# Nanobody design against an Enterobacterales surface composition regulator

Target, the surface composition regulator: MGEAELMALKNFDFLARSFARMRAQGHKVDVAAITGNMTDAQRAWFCERFQRYCEQAQCAREQEKKLAAQQNSKVQGSSELEEESA

Starting nanobody, numbered sequentially along the chain: QVQLVESGGGLAQAGGSLRLSCAASGRTSGIKIMAWFRQPPGKEREFVAAGIWSIDATYYADSVKGRFTISRDNAKNTVYLQMNSLKPEDTAVYYCAASGTYLITDPGAYAYWGQGTQVTVSS

Backbone model:
Amino acid sequence: MGEAELMALKNFDFLARSFARMRAQGHKVDVAAITGNMTDAQRAWFCERFQRYCEQAQCAREQEKKLAAQQNSKVQGSSELEEESA
Amino acid sequence: QVQLVESGGGLAQAGGSLRLSCAASGRTSGIKIMAWFRQPPGKEREFVAAGIWSIDATYYADSVKGRFTISRDNAKNTVYLQMNSLKPEDTAVYYCAASGTYLITDPGAYAYWGQGTQVTVSS
């Protein structure tokens, strides 16, 4: 494993984390634009890491929605947050 | 069509500080990354720090983490490099660079370069 390869992986891991955070905040993320200058191997590595970070962020968001829905259910019996309201 | 002009270089003592500025002009709308590279005497140009302002992110070479800080003004036309705890090995010509790609550490991915500013750190 060479230093140049390790540096590139750190670069791509940083991008994957940063753009996953942006997507979790509701911004559109154009993966083709991000990866347009990467090799096929680099793009595959980036996309796999990006998917993992997006899944982690989605799990955190869904936990927040559940807590918000629990707080709101007494006031109006809300089901608009996809949480059960029965 | 992007012009970059560095300033703020000079002589510093070890342990001291300097602040570099990079003024960008021209058509900057396609720029994804603005970065600092440096070329020590007799060595190849190496990555120092980068800002990816559309996602509010900064990235640093391990050798400068905790000592150098990259930032920008609100107008996004000037990038700064605050260099603290300077060491003799920080002696180099410092270059501002801009890229339309996300290949942060590869100097070949940067289409626009300033003329460079000398930083000399004495022991």
């Amino acid at each position: 494993m060479g230093e140049a390869e390790l540096m590139a992986l750190k670069n791509f891991d940083f991008l994957a984390r940063s753009f996953a955070r942006m997507r979790a905040q509701g911004h559109k993320v154009d993966v083709a634009a991000i990866t347009g200058n990467m090799t096929d191997a680099q793009r595959a590595w980036f996309c796999e890491r990006f998917q993992r970070y997006c899944e982690q962020a989605q799990c955190a968001r869904e936990q927040e929605k559940k807590l918000a829905a629990q707080q709101n259910s007494k006031v109006q019996g809300s089901s608009e947050l996809e949480e059960e309201s029965a | 069509q992007v012009q970059l002009v560095e300033s703020g270089g000079g002589l510093a003592q070890a342990g001291g500080s300097l602040r570099l500025s990079c003024a960008a002009s021209g058509r900057t709308s396609g720029i994804k990354i603005m970065a600092w590279f440096r070329q020590p005497p007799g060595k190849e140009r190496e990555f120092v720090a980068a800002g990816i302002w559309s996602i509010d992110a900064t990235y640093y070479a391990d050798s400068v983490k905790g000592r150098f800080t990259i930032s920008r003004d609100n107008a996004k036309n000037t990038v700064y490099l605050q260099m603290n705890s300077l060491k003799p090995e920080d002696t180099a010509v410092y270059y501002c660079a801009a890229s339309g790609t996300y290949l942060i550490t590869d100097p070949g991915a940067y289409a626009y370069w300033g003329q460079g500013t000398q930083v000399t750190v004495s022991s």

All structures and binding outcomes here come from computed models of the complex, not from measurement.

## CDR2 and CDR3 along the target helix

Trial 1 changes the binder from A to G at position 57 in CDR2 and T to Y at position 105 in CDR3. A57 rests on target F14, and T105 on target M7. Predicted affinity falls steeply, and no reliable binding mode emerges. Glycine may loosen CDR2, or tyrosine may fit poorly beside M7.

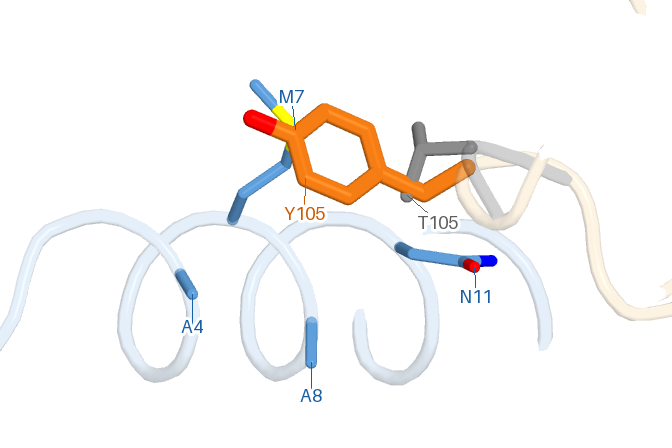
T to Y at 105, overlaid near target M7 and N11; close-ups show old side chains gray, new ones orange and target residues blue. The close-ups each come from a single predicted structure, whose polar contacts are dashed; the description keeps to bonds found in a majority of the models.

Trial 2 makes S to E at position 99 and I to V at position 104. S99 has no lasting target contact, while I104 lies against target N11, F14 and L15 and hydrogen-bonds to N11 through the backbone. The pair is predicted to be very damaging, leaving the placement uncertain. Valine offers less nonpolar surface, and a new charge could disturb CDR3.

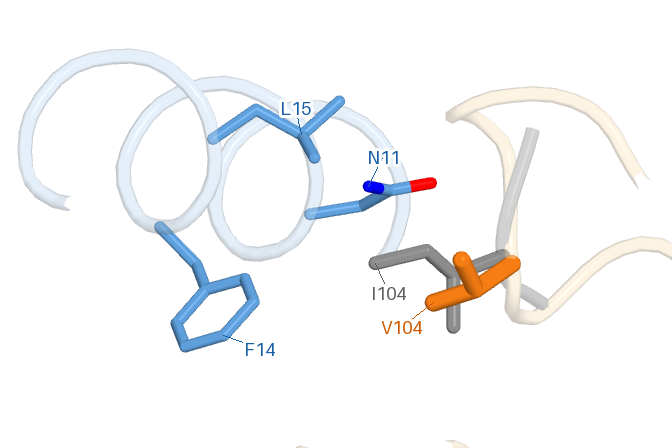
I to V at 104, overlaid beside target N11, F14 and L15.

Trial 3 combines D to E at position 56, Y to E at position 59 and Y to I at position 102. D56 grazes target R21, Y59 covers F14, and Y102 sits among L15, F19 and I34. This is a far poorer predicted binder, with no dependable pose. Removing two rings from hydrophobic patches is a plausible cause.

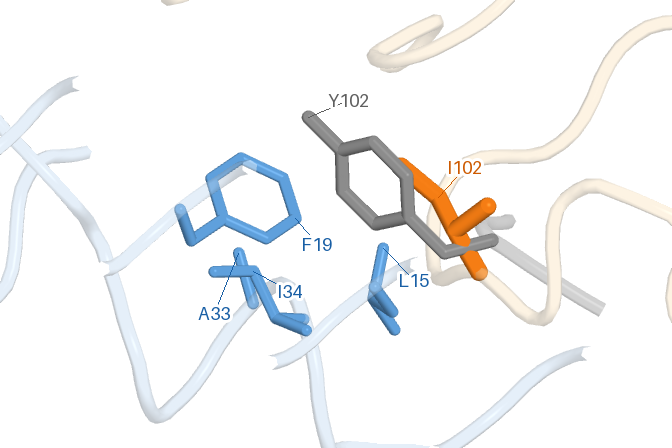
Y to I at 102, with target L15, F19 and I34.

## CDR3 at target F12, and the CDR2 flank

Trial 4 introduces I to T at position 31 in CDR1 and L to F at position 103. I31 makes no consistent target contact, and L103 touches target F12 and N37. The modelled interface improves, and this variant replaces the starting design as the incumbent. F103 keeps both neighbours and adds target M38, although binder I104 loses L15. The larger ring probably fills the site better, but T31, still out of contact, could help indirectly.

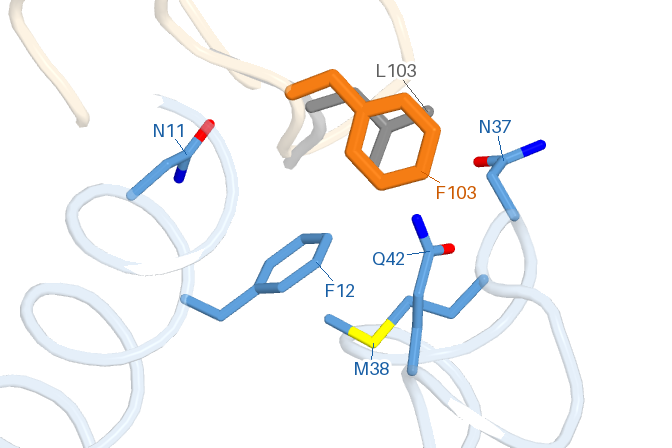
L to F at 103, with target F12, N37 and M38.

Trial 5 tries S to G at position 54, A to Y at position 57 and F to H at position 103. S54 brushes target M22, A57 meets F14, and F103 contacts F12, N37 and M38. Together they are predicted to diminish binding greatly, and the complex is poorly defined. Histidine may be too polar between F12 and M38, or tyrosine too bulky at 57.

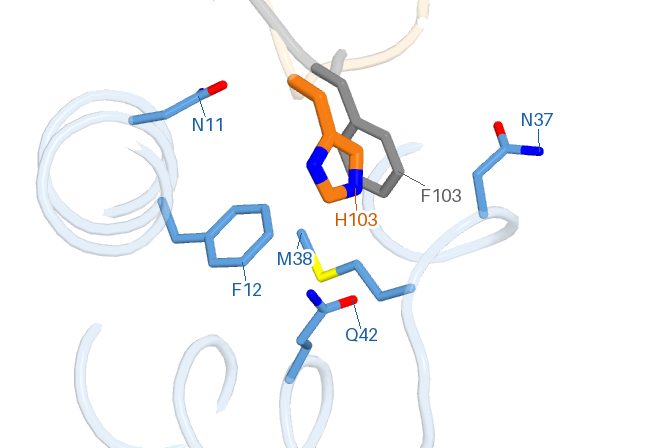
F to H at 103, overlaid near target F12, N37 and M38.

Trial 6 brings I to M at position 55, Y to W at position 102 and F to P at position 103. I55 leans on target F19 and M22. Y102 occupies the L15, F19 and I34 patch, now with a backbone hydrogen bond to N11, and F103 lies by F12. The modelled interface deteriorates badly, with no trustworthy pose. Proline removes the ring and constrains the backbone, while tryptophan may crowd its site.

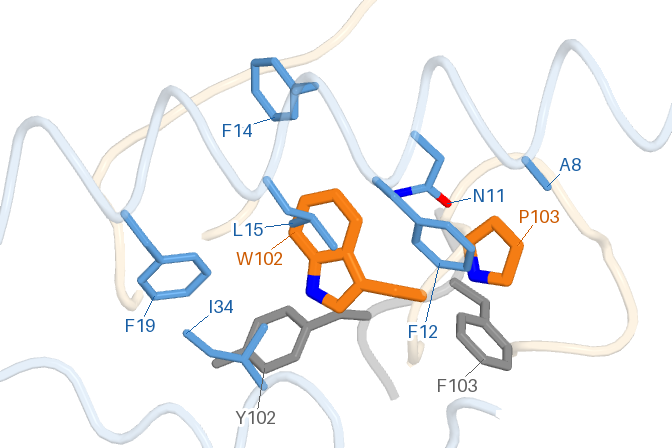
Y to W at 102 and F to P at 103, overlaid near target F12, L15 and F19.

Trial 7 pairs I to Y at position 52 with I to M at position 55. I52 only skims target F14 and L15, whereas I55 presses on F19 and M22. Predicted affinity falls sharply, and the nanobody finds no convincing position. There may be too little room for a ring at 52, and flexible methionine may hold less firmly than isoleucine.

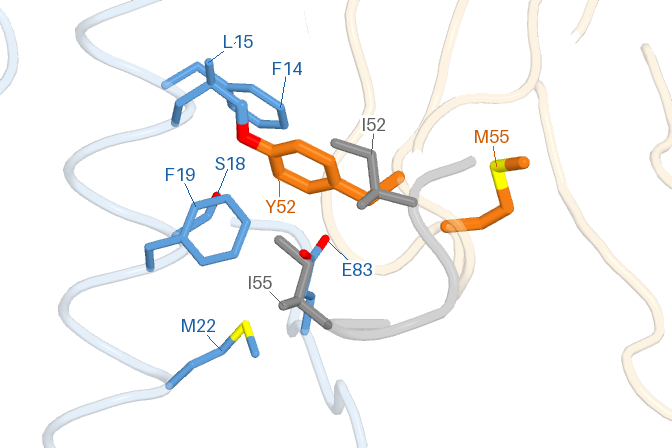
I to Y at 52 and I to M at 55, with target F14, F19 and M22.

Trial 8 makes I to N at position 52, Y to H at position 59 and Y to R at position 102. The old residues lie around target F14, L15, F19 and I34. The result is a much poorer predicted binder without a credible pose. All three changes add polarity against a nonpolar surface, where burial is likely costly.

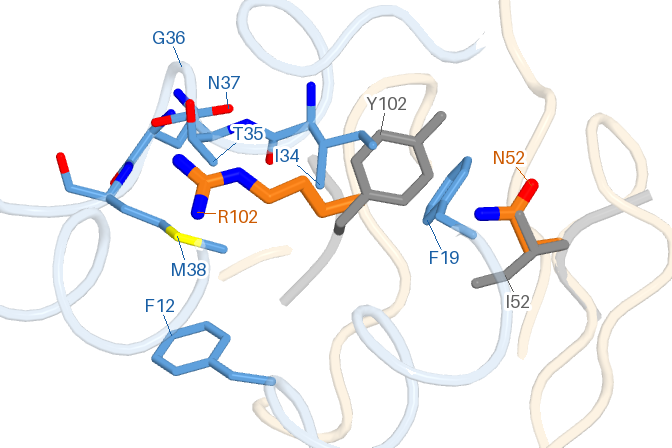
Y to R at 102 and I to N at 52, overlaid near target F12, F19 and I34.

## Around target M7, N11 and F14

Trial 9 changes T to Q at position 58, Y to I at position 59 and I to N at position 104. All three old residues meet target F14, T58 only faintly, and I104 also holds N11. The set is predicted to be severely damaging. The nanobody docks differently, with I59 on target V31, R43 and C47, and neither Q58 nor N104 in steady contact. Losing the hydrophobic cover over F14 may release the original pose.

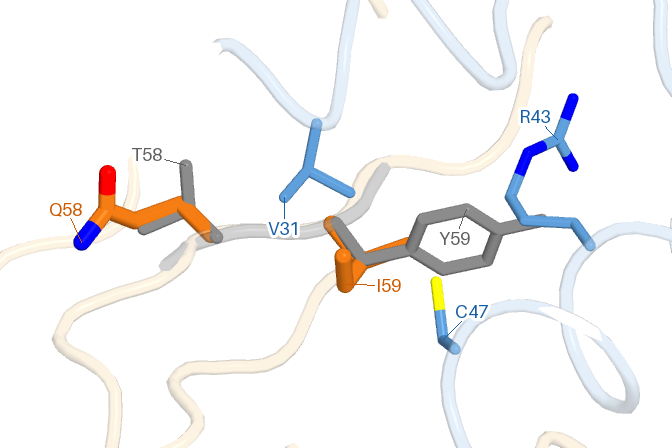
Y to I at 59 and T to Q at 58, with the old binder overlaid, near target V31, R43 and C47.

Trial 10 carries I to L at position 55, F to S at position 103 and I to L at position 104. These residues contact target F19 and M22, the F12 site, and N11 and F14, respectively. Predicted affinity falls. In a different pose, L55 meets target C47, F50 and Q51 and makes a backbone hydrogen bond to R23, L104 meets R43, and S103 hardly reaches D40 and A44. Serine is probably too small to replace the ring.

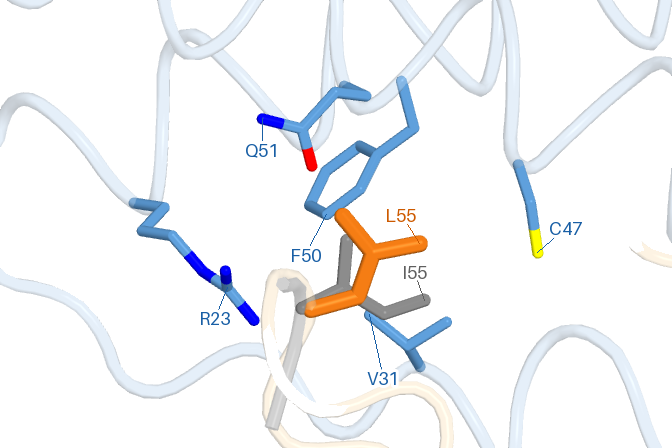
I to L at 55, with the old binder overlaid, near target R23, C47, F50 and Q51.

Trial 11 makes Y to L at position 59 and T to F at position 105. Y59 covers target F14, and T105 touches only M7. The combination is predicted to boost binding and becomes the incumbent. L59 stays on F14, while F105 spreads over target M7, K10 and N11. Its ring plausibly gains from the methionine and the lysine's hydrocarbon stem. Tyrosine at 105 in trial 1 had a different partner change, so that result need not reflect size.

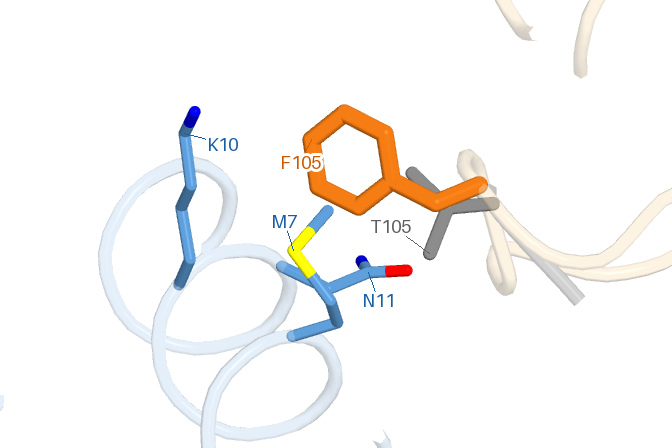
T to F at 105, with target M7, K10 and N11.

Trial 12 applies I to V at position 104, which holds target N11 and F14, and F to T at position 105, which spans M7, K10 and N11. The modelled interface deteriorates. V104 keeps the same contacts, but T105 retreats to M7, hydrogen-bonding to its backbone. Gains elsewhere, including a salt bridge from binder D62 to target K10, do not compensate, which suggests that nonpolar bulk matters more here.

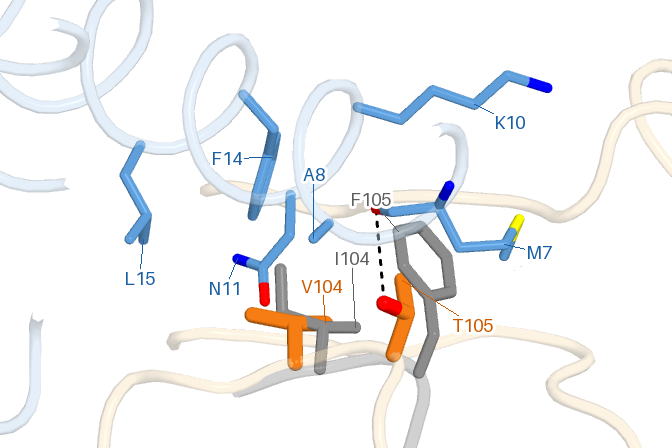
I to V at 104 and F to T at 105, with target M7, K10, N11 and F14.

## Both loops, from target N11 to M22

Trial 13 changes D to H at position 56, at the edge of target R21, and L to S at position 59, on F14. This is a poorer predicted binder. H56 gains a backbone hydrogen bond to R21 and touches target M22, and S59 still reaches F14. The contacts alone do not explain the loss, though serine likely shields F14 less well.

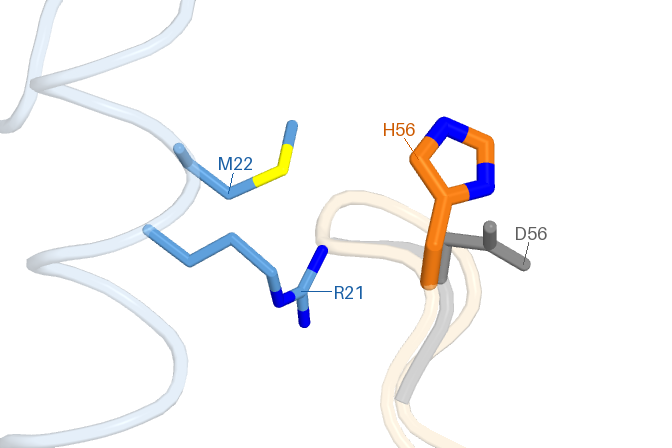
D to H at 56, with target R21 and M22.

Trial 14 pairs Y to V at position 102 with I to L at position 104. Y102 contacts target L15, F19 and I34, I104 contacts F14, and both bond to N11 through the backbone. Predicted affinity falls a long way, and no pose is well supported. Both replacements are hydrophobic, so size and shape seem to matter too.

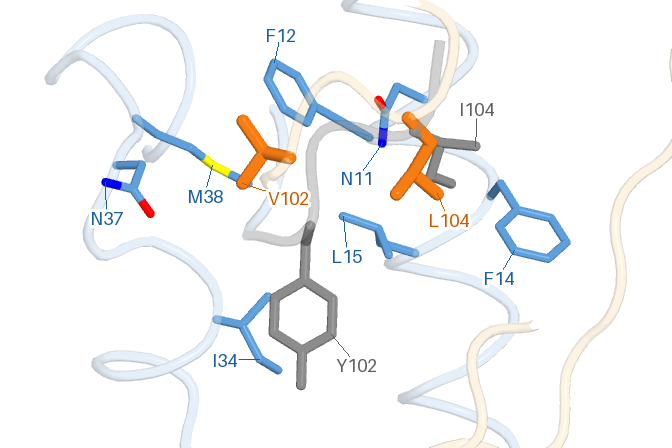
Y to V at 102 and I to L at 104, overlaid near target N11, F14, L15 and I34.

Trial 15 combines I to K at position 55, D to R at position 56 and F to L at position 103. I55 rests on target F19 and M22 with a backbone hydrogen bond to R21, D56 grazes R21, and F103 meets F12 and N37. The changes are predicted to be highly damaging, and docking becomes uncertain. Leucine served at 103 in the starting design, so the two positive charges near R21 are the likelier cause.

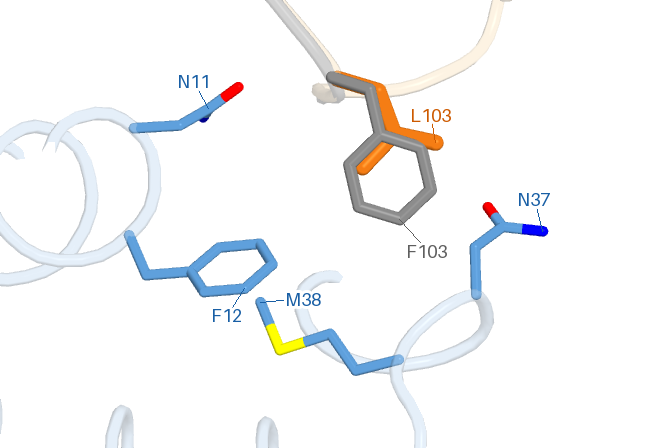
F to L at 103, overlaid near target F12, N37 and M38.

Trial 16 makes D to G at position 56, I to V at position 104 and F to L at position 105. D56 borders target R21, while the other two cover M7, K10, N11 and F14. The modelled interface deteriorates greatly. The pose slides: L105 moves onto N11 and F14, V104 keeps only its backbone bond to N11, and G56 brushes M22. Binder I55 loses target M22, and binder Y102 loses L15. The smaller CDR3 side chains may no longer hold the loops in register.

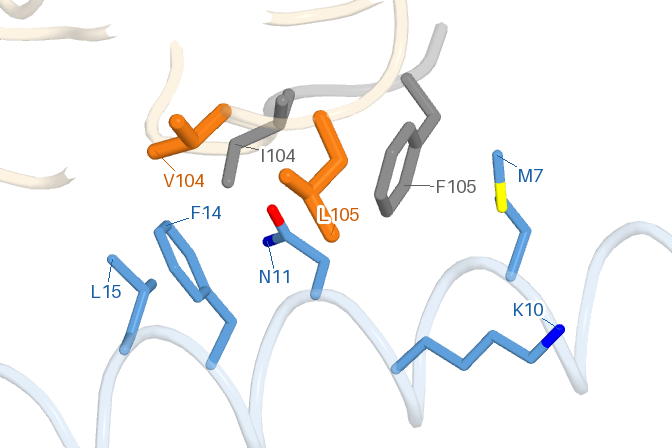
F to L at 105 and I to V at 104, with target M7, K10, N11 and F14.

Trial 17 brings D to G at position 56, A to D at position 57 and G to S at position 108. D56 grazes target R21, A57 touches F14, and G108 has no steady contact. Predicted affinity rises, making this the incumbent. D57 keeps F14, hydrogen-bonds to target S18 and forms a salt bridge with R21. Binder I52 now rests on target F14 and F19, and binder I55 adds S18. G56 and S108 make no lasting contact, so moving the acid one position along probably supplies the gain, though no variant isolates it.

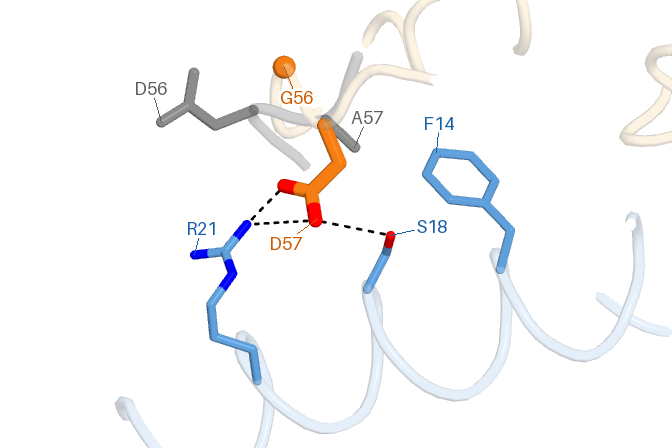
A to D at 57 and D to G at 56, with target F14, S18 and R21.

Trial 18 changes I to M at position 55, against target S18, F19 and M22, and L to R at position 59, against F14. The pair is predicted to diminish binding strongly. Both new residues keep the same neighbours, so the contacts leave the drop unexplained. A charge on F14 may be unfavorable, as may methionine's flexibility.

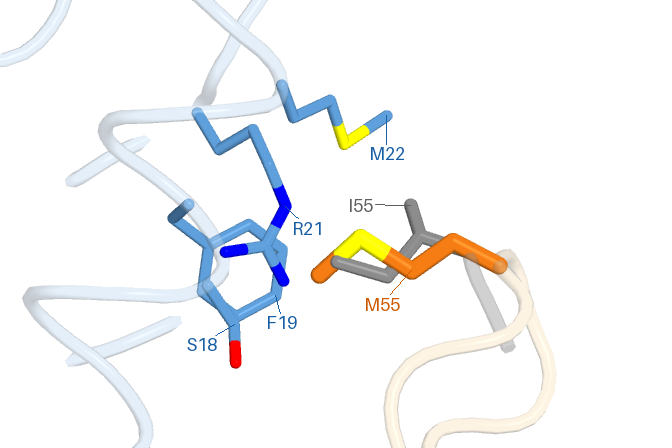
I to M at 55, with target S18, F19 and M22.

## The whole interface

The best design comes from trial 17 and retains the changes of trials 4 and 11. It is a far better predicted binder than the start, with a confidently modelled interface.

Final sequence: QVQLVESGGGLAQAGGSLRLSCAASGRTSGTKIMAWFRQPPGKEREFVAAGIWSIGDTLYADSVKGRFTISRDNAKNTVYLQMNSLKPEDTAVYYCAASGTYFIFDPSAYAYWGQGTQVTVSS

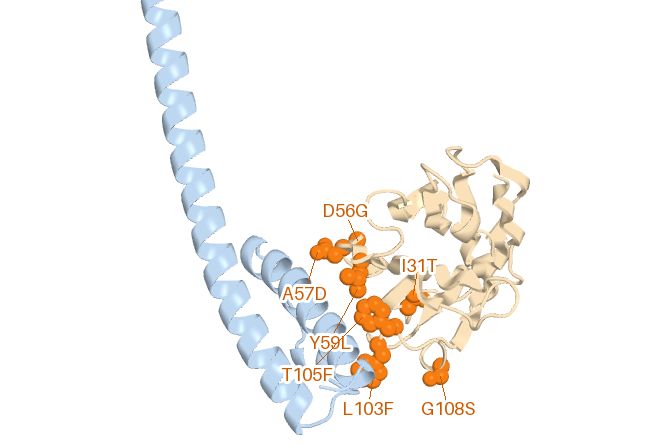
The final complex, with the target pale blue, the binder pale orange and side chains that differ from the start as orange spheres.

The predictions favor broad nonpolar cover from CDR3: Y102 on target L15, F19 and I34, F103 on F12, N37 and M38, I104 on N11 and F14, and F105 on M7, K10 and N11. Binder Y102 and I104 also make backbone hydrogen bonds to target N11, and binder T101 touches N37. In CDR2, they favor aliphatic I52, I55 and L59 over target F14, F19 and M22, with an acid at 57 to meet target S18 and R21.

The models disfavor variants that shrink positions 102 to 105, put polar or charged groups on the hydrophobic patches, or add positive charge near target R21. Every variant replacing binder I55, Y102 or I104 is a poorer predicted binder, even with similar side chains. Because the changes always come in groups, these preferences for single positions remain inferences.